A nanobody against a bacterial four helix bundle protein

The starting design is a nanobody that sits across a mostly helical face of a bacterial four helix bundle protein, touching it with all three CDRs. The structures and binding effects described here are computed predictions, not measurements.

Target sequence: MKIEHFEDLECWQVAREFVKFIYALVKKPKFAKDFCLSGQITGAGISIMNNIAEGWASQSSAEFIRFLVYSRRSCAECQNCFYVALDQSYISKEEFKKGYGSALREIQIIDGLLRYLRKLKSKCSKRSND

Starting nanobody: QVQLVESGGGPVEAGGSLRLSCAASGRGVDRYNLAWFRQAPGKEREFLSVLLWVTGKISIADSVKGRFTMSRDPAKITVYLQMNGLKPEDTAVYYCAAVDVLWISGSGPLYEVADWGQGTQVTVSS

Folding the sequences together gives this model.
Amino acid sequence: MKIEHFEDLECWQVAREFVKFIYALVKKPKFAKDFCLSGQITGAGISIMNNIAEGWASQSSAEFIRFLVYSRRSCAECQNCFYVALDQSYISKEEFKKGYGSALREIQIIDGLLRYLRKLKSKCSKRSND
Amino acid sequence: QVQLVESGGGPVEAGGSLRLSCAASGRGVDRYNLAWFRQAPGKEREFLSVLLWVTGKISIADSVKGRFTMSRDPAKITVYLQMNGLKPEDTAVYYCAAVDVLWISGSGPLYEVADWGQGTQVTVSS
Repeated sequence: MKIEHFEDLECWQVAREFVKFIYALVKKPKFAKDFCLSGQITGAGISIMNNIAEGWASQSSAEFIRFLVYSRRSCAECQNCFYVALDQSYISKEEFKKGYGSALREIQIIDGLLRYLRKLKSKCSKRSND
Repeated sequence: QVQLVESGGGPVEAGGSLRLSCAASGRGVDRYNLAWFRQAPGKEREFLSVLLWVTGKISIADSVKGRFTMSRDPAKITVYLQMNGLKPEDTAVYYCAAVDVLWISGSGPLYEVADWGQGTQVTVSS
């Protein structure tokens, strides 16, 4: 598998846009004052990008799969934080729908890459079994 | 179940231009990227271009780079293929497709097709 740069991955590009959206939300006055929630949602968002980049850098399909699963979990963590932000009225229903949907789209893109990598790992295992 | 409707095909003289459109709808349509392919008589379907919906990034096949461009309507799930300098060898059925793009590199995109449109015929006469 020849992925020249992790920036070429759609899941990374979409994660970057998602993190920009998260940072715009946490700047809202009421949200910004909740340091705990702001810290948790931004940390979860950054972890999506970090795990994609780290998984790619491992140069191992098995490790890349592991790190992509971590990214996937961090997307769900963001979705959970959006419920908390909604219940505190830090974000509107429209902002909630956009954030939740954006995280779901990222999960779906990650899942596409996971399916591809799992097919490759299966073929590699059979080859190395000489 | 994504529904893809292509339009804008038809006959055109060599050197002419056409603009194809693809309107996408249906359940889950917003999770896919949209791509253009074509199939000339007796040949396999050929990738032409893809637009990554979230980022706006576009990848165009080398065979049509400089002559074909892709764009989108920001208000709708609709993409366009502008085809300029048409040649008789561009005669084909042009398909819109809903795709998962895994990455785009200098050697082009890696993708998997989820759904196809019915196609629109482009016929370029000499």

Numbering is sequential along each chain, not by an antibody scheme. CDR1 lies against target R105 and Q108, and CDR2 against E10, Q13 and V14. CDR3 pairs its backbone with target D8 and E10 and covers a hydrophobic patch of I3, L9, L113 and Y116. This design is the first reference, and each variant is made from and compared with the current one.

R31→D in CDR1 with W103→G in CDR3 is expected to give a weaker binder. R31 lay against target Q108 and W103 against I3, D8, L9 and Y116, whereas the variant cannot be placed reliably. Either the charge reversal or the lost ring could be responsible.

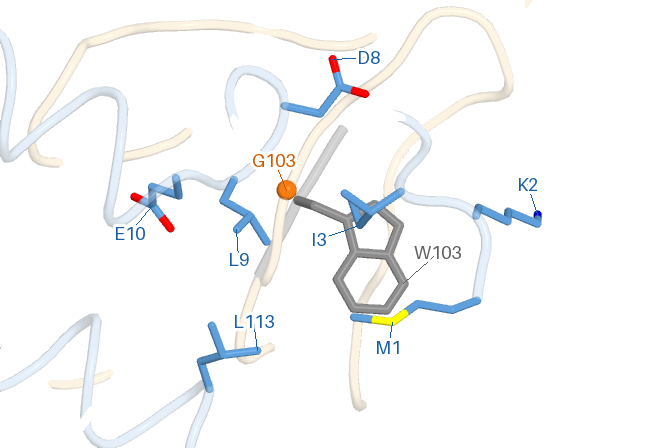
W103→G near target I3, D8 and L9, with the old side chain gray, the new one orange and target residues blue. Each close-up shows one of several predicted models, with close polar atoms joined by dashes; the text goes by what most predictions agree on, which may be fewer bonds.

V54→I in CDR2 with E112→R in CDR3 is also predicted to weaken binding. V54 met target V14 and R105, while E112 grazed K119. No dependable pose emerges, though arginine may be unwelcome near that lysine.

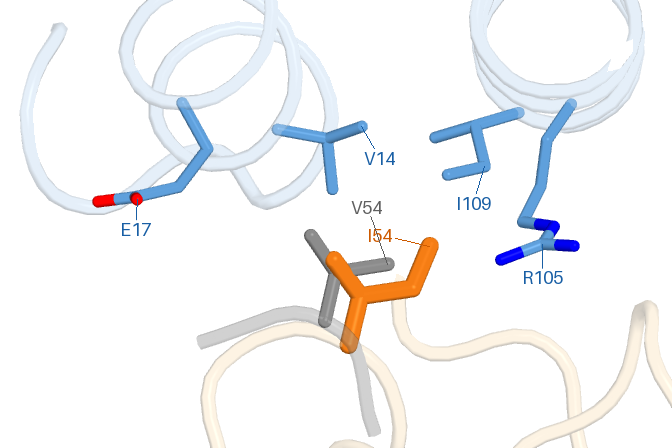
V54→I beside target V14, E17 and R105.

R31→S alone is expected to make a weaker binder. Its placement is uncertain, but serine probably cannot replace the long arginine chain lying against target Q108.

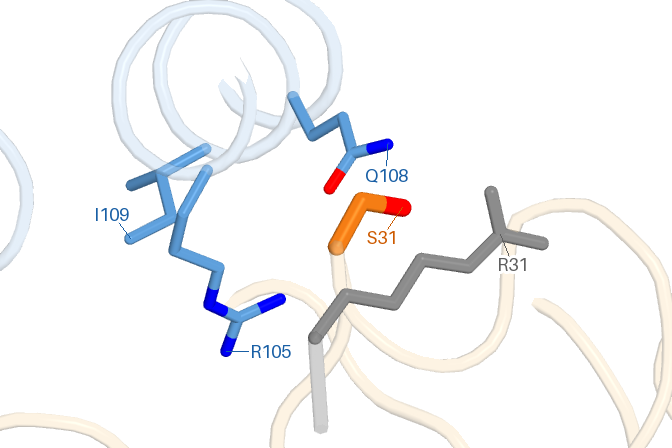
R31→S with target R105, Q108 and I109.

With L102→T in CDR3, predicted binding is weaker. Leucine covered target L113 and Y116 while its backbone bonded to E10. The new contacts are unresolved, but a shorter, polar side chain plausibly suits that patch less.

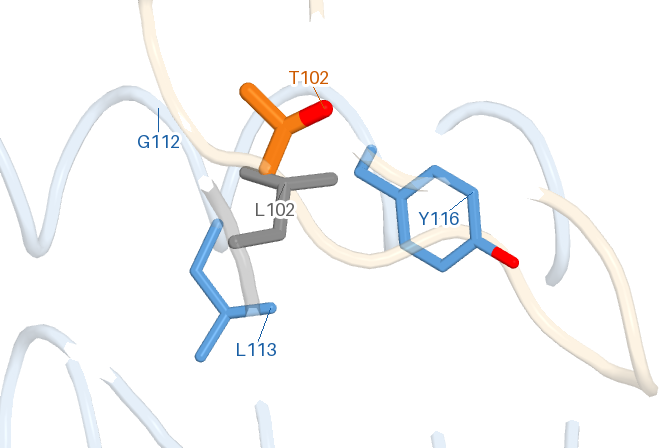
L102→T laid onto the reference pose, near target L113 and Y116.

Pairing L52→I in CDR2 with I104→K in CDR3 is expected to weaken the binder. L52 rested on target E10, and I104 made a backbone hydrogen bond with D8. Without a trustworthy pose, the cause stays open.

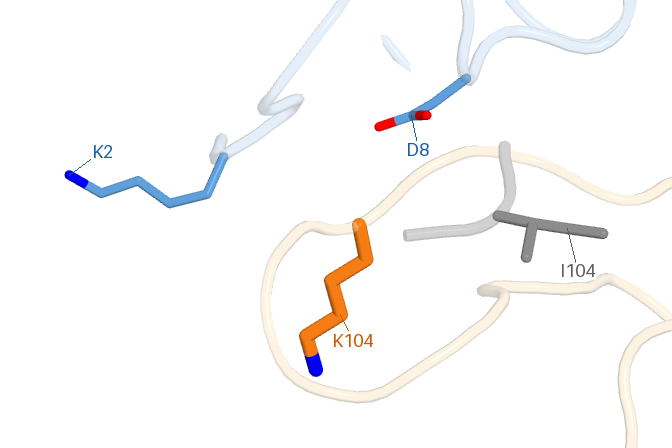
I104→K laid onto the reference pose, near target K2 and D8.

D100→L with V101→T, both in CDR3, is expected to give a stronger binder and becomes the reference. Position 100 trades a salt bridge with target R115 for packing against Q108 and I109, while T101, like the valine, makes only glancing contact. Binder E112 now pairs with R115, R31 reaches target L104 and Y32 meets Q108, although T55 loosens from Q13. The gain may come from adding nonpolar contact while R115 keeps a partner, but neither substitution is isolated.

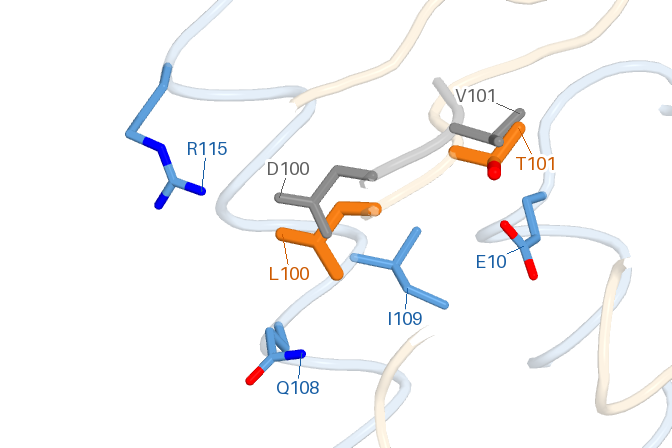
D100→L and V101→T among target E10, Q108, I109 and R115.

Y32→F in CDR1 with T55→I in CDR2 is expected to yield a much weaker binder. Y32 lay against target Q108, and T55 brushed Q13. Both lose a hydroxyl, which may matter, but the pose is too uncertain to tell.

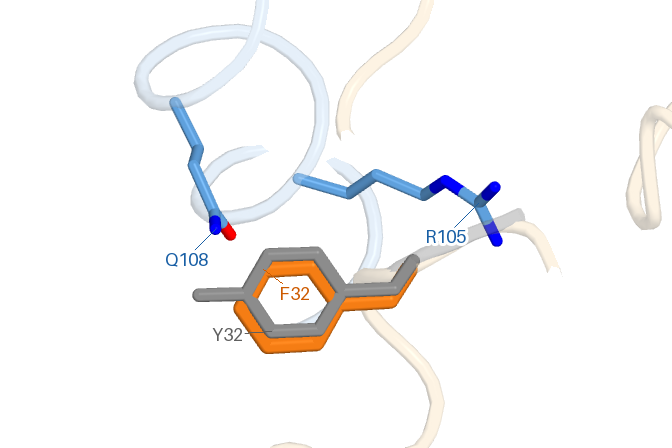
Y32→F beside target R105 and Q108.

D30→G in CDR1 also lowers predicted binding sharply. D30 bonded to target R105 through its backbone, which glycine could do too, so that contact does not explain the result. The variant finds no settled pose, perhaps because the loop is more flexible or loses a charge near R105.

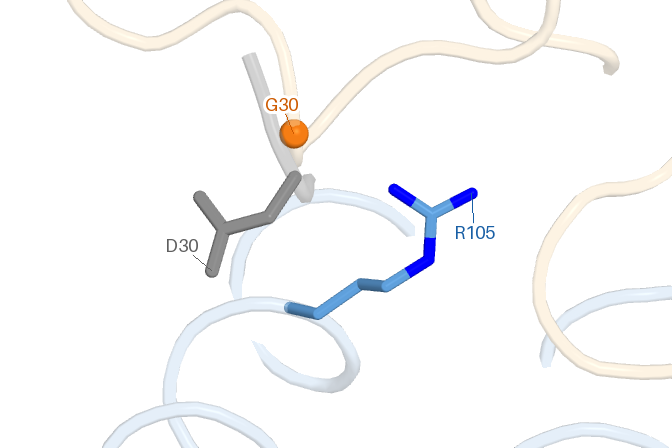
D30→G next to target R105.

A weaker binder is expected from L100→F. The ring only skims target R115, giving up leucine's contacts with Q108 and I109, and binder E112 loses its salt bridge. Phenylalanine seems too bulky for this spot.

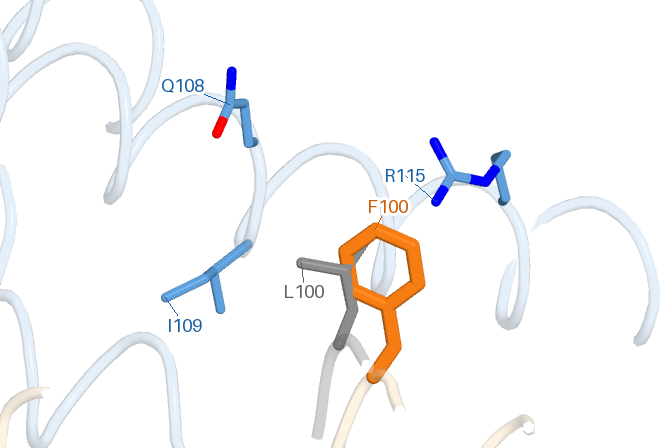
L100→F with target Q108, I109 and R115.

W103→F is predicted to strengthen binding and is carried forward. In the reference, tryptophan covered target I3 and L9; phenylalanine keeps both and adds M1 and Y116. The smaller ring apparently settles better into this hydrophobic corner.

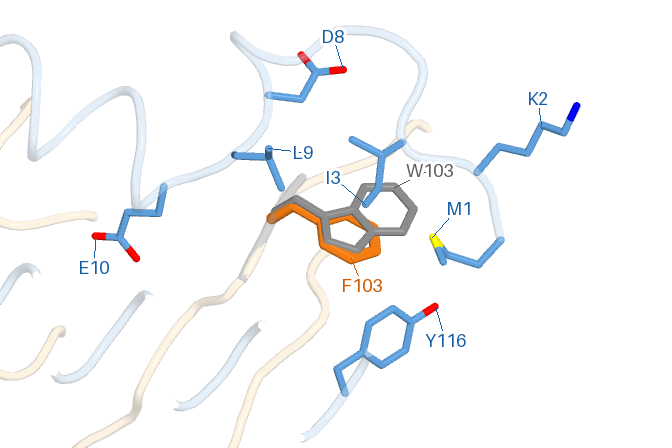
W103→F among target M1, I3, L9 and Y116.

R31→N with K57→V in CDR2 is expected to make a weaker binder. Arginine lay along target L104 and R105, with a backbone hydrogen bond to Q108; asparagine offers only a backbone bond to R105. Position 57 loses just a faint contact with Q13, so the lost arginine packing seems the likelier cause.

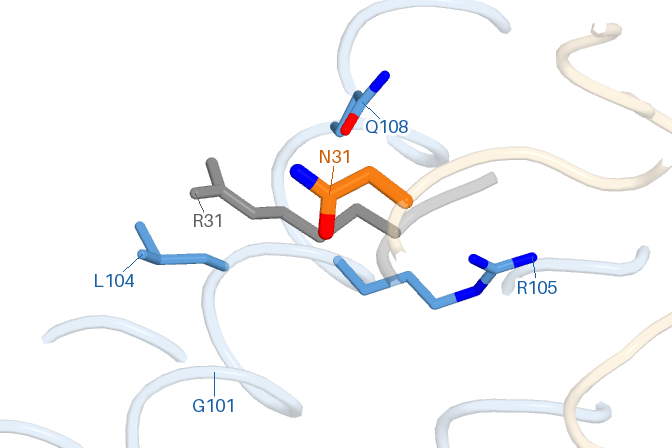
R31→N near target L104, R105 and Q108.

R31→S, made on this newer reference, again weakens predicted binding. Serine hydrogen bonds to target Q108 and, through its backbone, to R105, but this apparently does not repay the lost packing on L104 and R105.

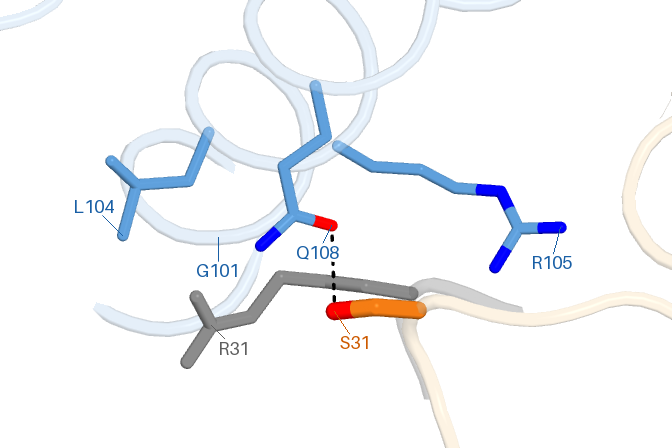
R31→S near target L104, R105 and Q108.

The variant carrying T101→H and L102→H is expected to be a far weaker binder. T101 scarcely met the target, but L102 sat on G112, L113 and Y116. No reliable pose results; two polar rings may fit poorly where CDR3 runs so close to the helix.

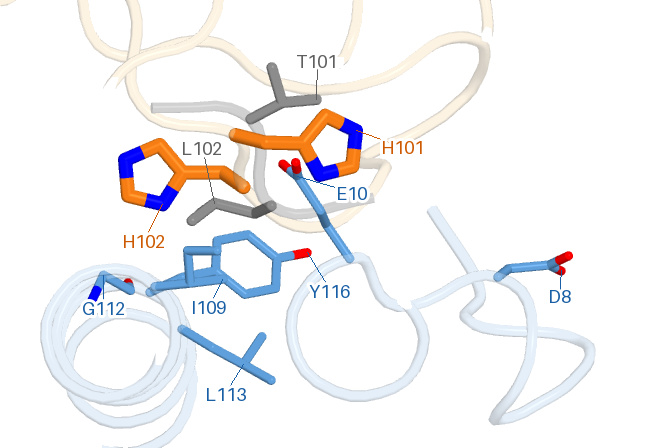
T101→H and L102→H laid onto the reference pose, near target E10, L113 and Y116.

T101→A alone is likewise predicted to weaken binding greatly, leaving the placement uncertain. Threonine's slight contacts with target E10 and I109 do not explain so large a loss. Its branched side chain, a feature shared with the original valine, may support the loop's shape.

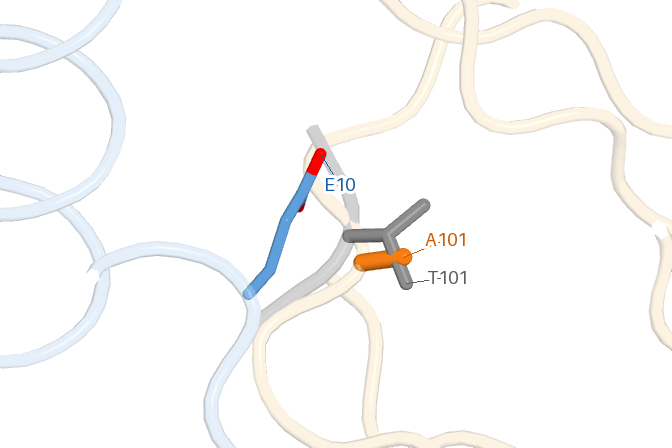
T101→A beside target E10.

L110→N in CDR3 is expected to give a stronger binder and joins the reference. Leucine rested against target Y116, which asparagine only brushes, so the contacts do not account for the gain.

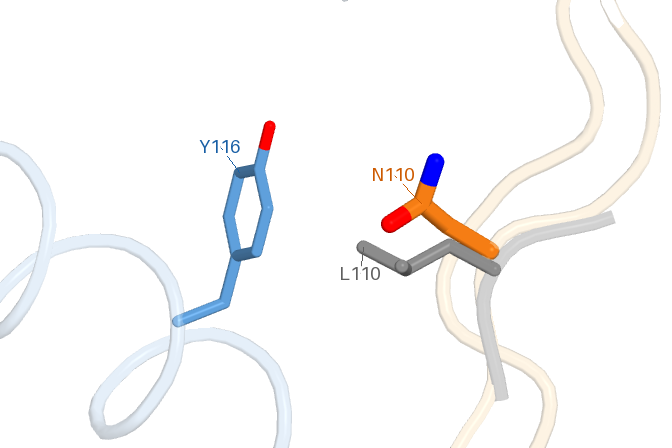
L110→N beside target Y116.

Combining R31→S with V54→E is expected to produce a much weaker binder. R31 lay on target L104 and Q108, and V54 on V14, E17 and R105. The variant cannot be positioned with confidence. Serine has already been unfavorable alone, and glutamate's share is unknown.

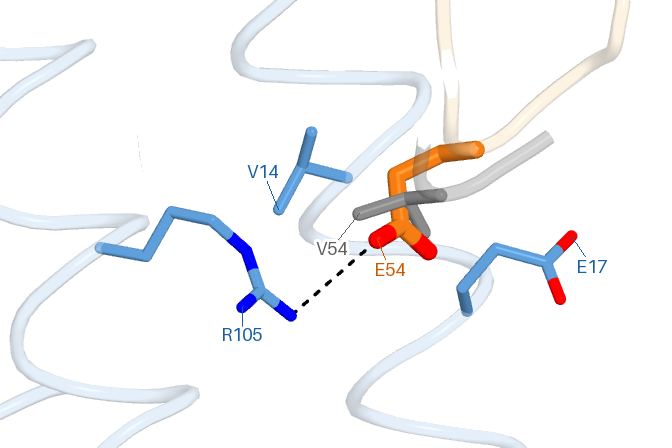
V54→E with target V14, E17 and R105.

For D30→G with R31→S, the prediction is a weaker binder. Glycine keeps the backbone bond to target R105, and both S31 and Y32 hydrogen bond to Q108. Arginine's packing on L104 and Q108 is gone, again suggesting that polar bonds do not replace it.

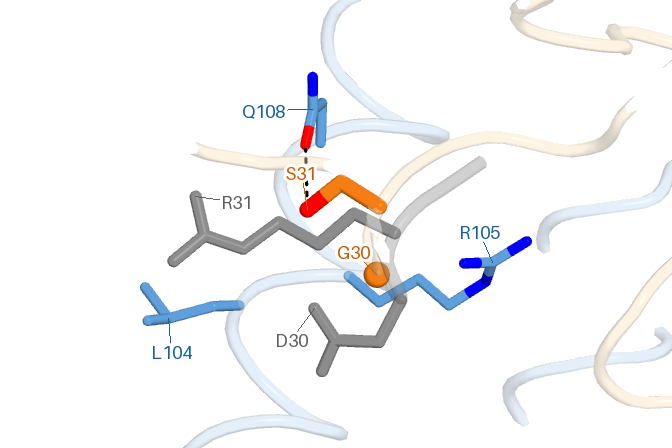
D30→G and R31→S near target L104, R105 and Q108.

L52→G with V54→E is expected to make a stronger binder, and both are kept. E54 retains valine's packing on target V14, E17 and R105 and adds a salt bridge to R105, despite lying near the like charge of E10. Position 52 makes little contact before or after. Binder T55, T101 and F103 gain packing on target Q13, E10 and K2 respectively, while D30 loses its bond to R105 and L102 its contact with L113. Glycine may give glutamate room to settle, but the earlier E54 variant also carried R31→S, so the effects cannot be separated.

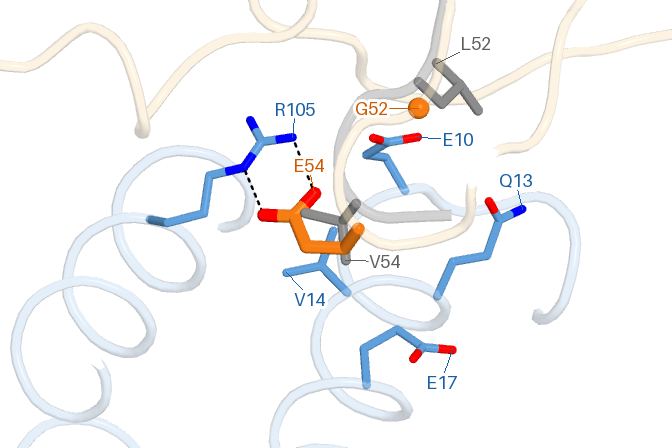
L52→G and V54→E among target E10, Q13, V14, E17 and R105.

This variant is the best overall and is expected to be a far stronger binder than the start, with a confidently modelled interface. It carries L52→G, V54→E, D100→L, V101→T, W103→F and L110→N.

Final nanobody: QVQLVESGGGPVEAGGSLRLSCAASGRGVDRYNLAWFRQAPGKEREFLSVLGWETGKISIADSVKGRFTMSRDPAKITVYLQMNGLKPEDTAVYYCAAVLTLFISGSGPNYEVADWGQGTQVTVSS

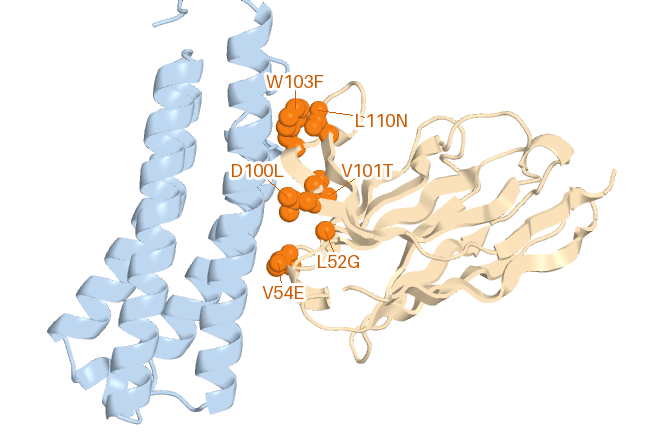
The final complex, with the target pale blue, the binder pale orange and side chains changed from the start as orange spheres.

Against this target, the predictions favor a CDR3 whose backbone at 102 and 104 pairs with target E10 and D8, surrounded by moderately sized hydrophobic side chains. That means leucine at 100 against target Q108 and I109, leucine at 102 against G112, and phenylalanine at 103 on I3, L9 and Y116. They also favor branched threonine at binder position 101, polar asparagine at 110 and a long arginine at 31 lying along target L104 and Q108. The target's R115 and R105 take acidic partners, binder E112 and E54, the latter favored only as tested alongside G52.

The predictions argue against shortening binder R31, or placing glycine at 30, an aromatic ring at 100, alanine at 101 or a polar side chain at 102. They also disfavor removing the hydroxyls of binder Y32 and T55 together.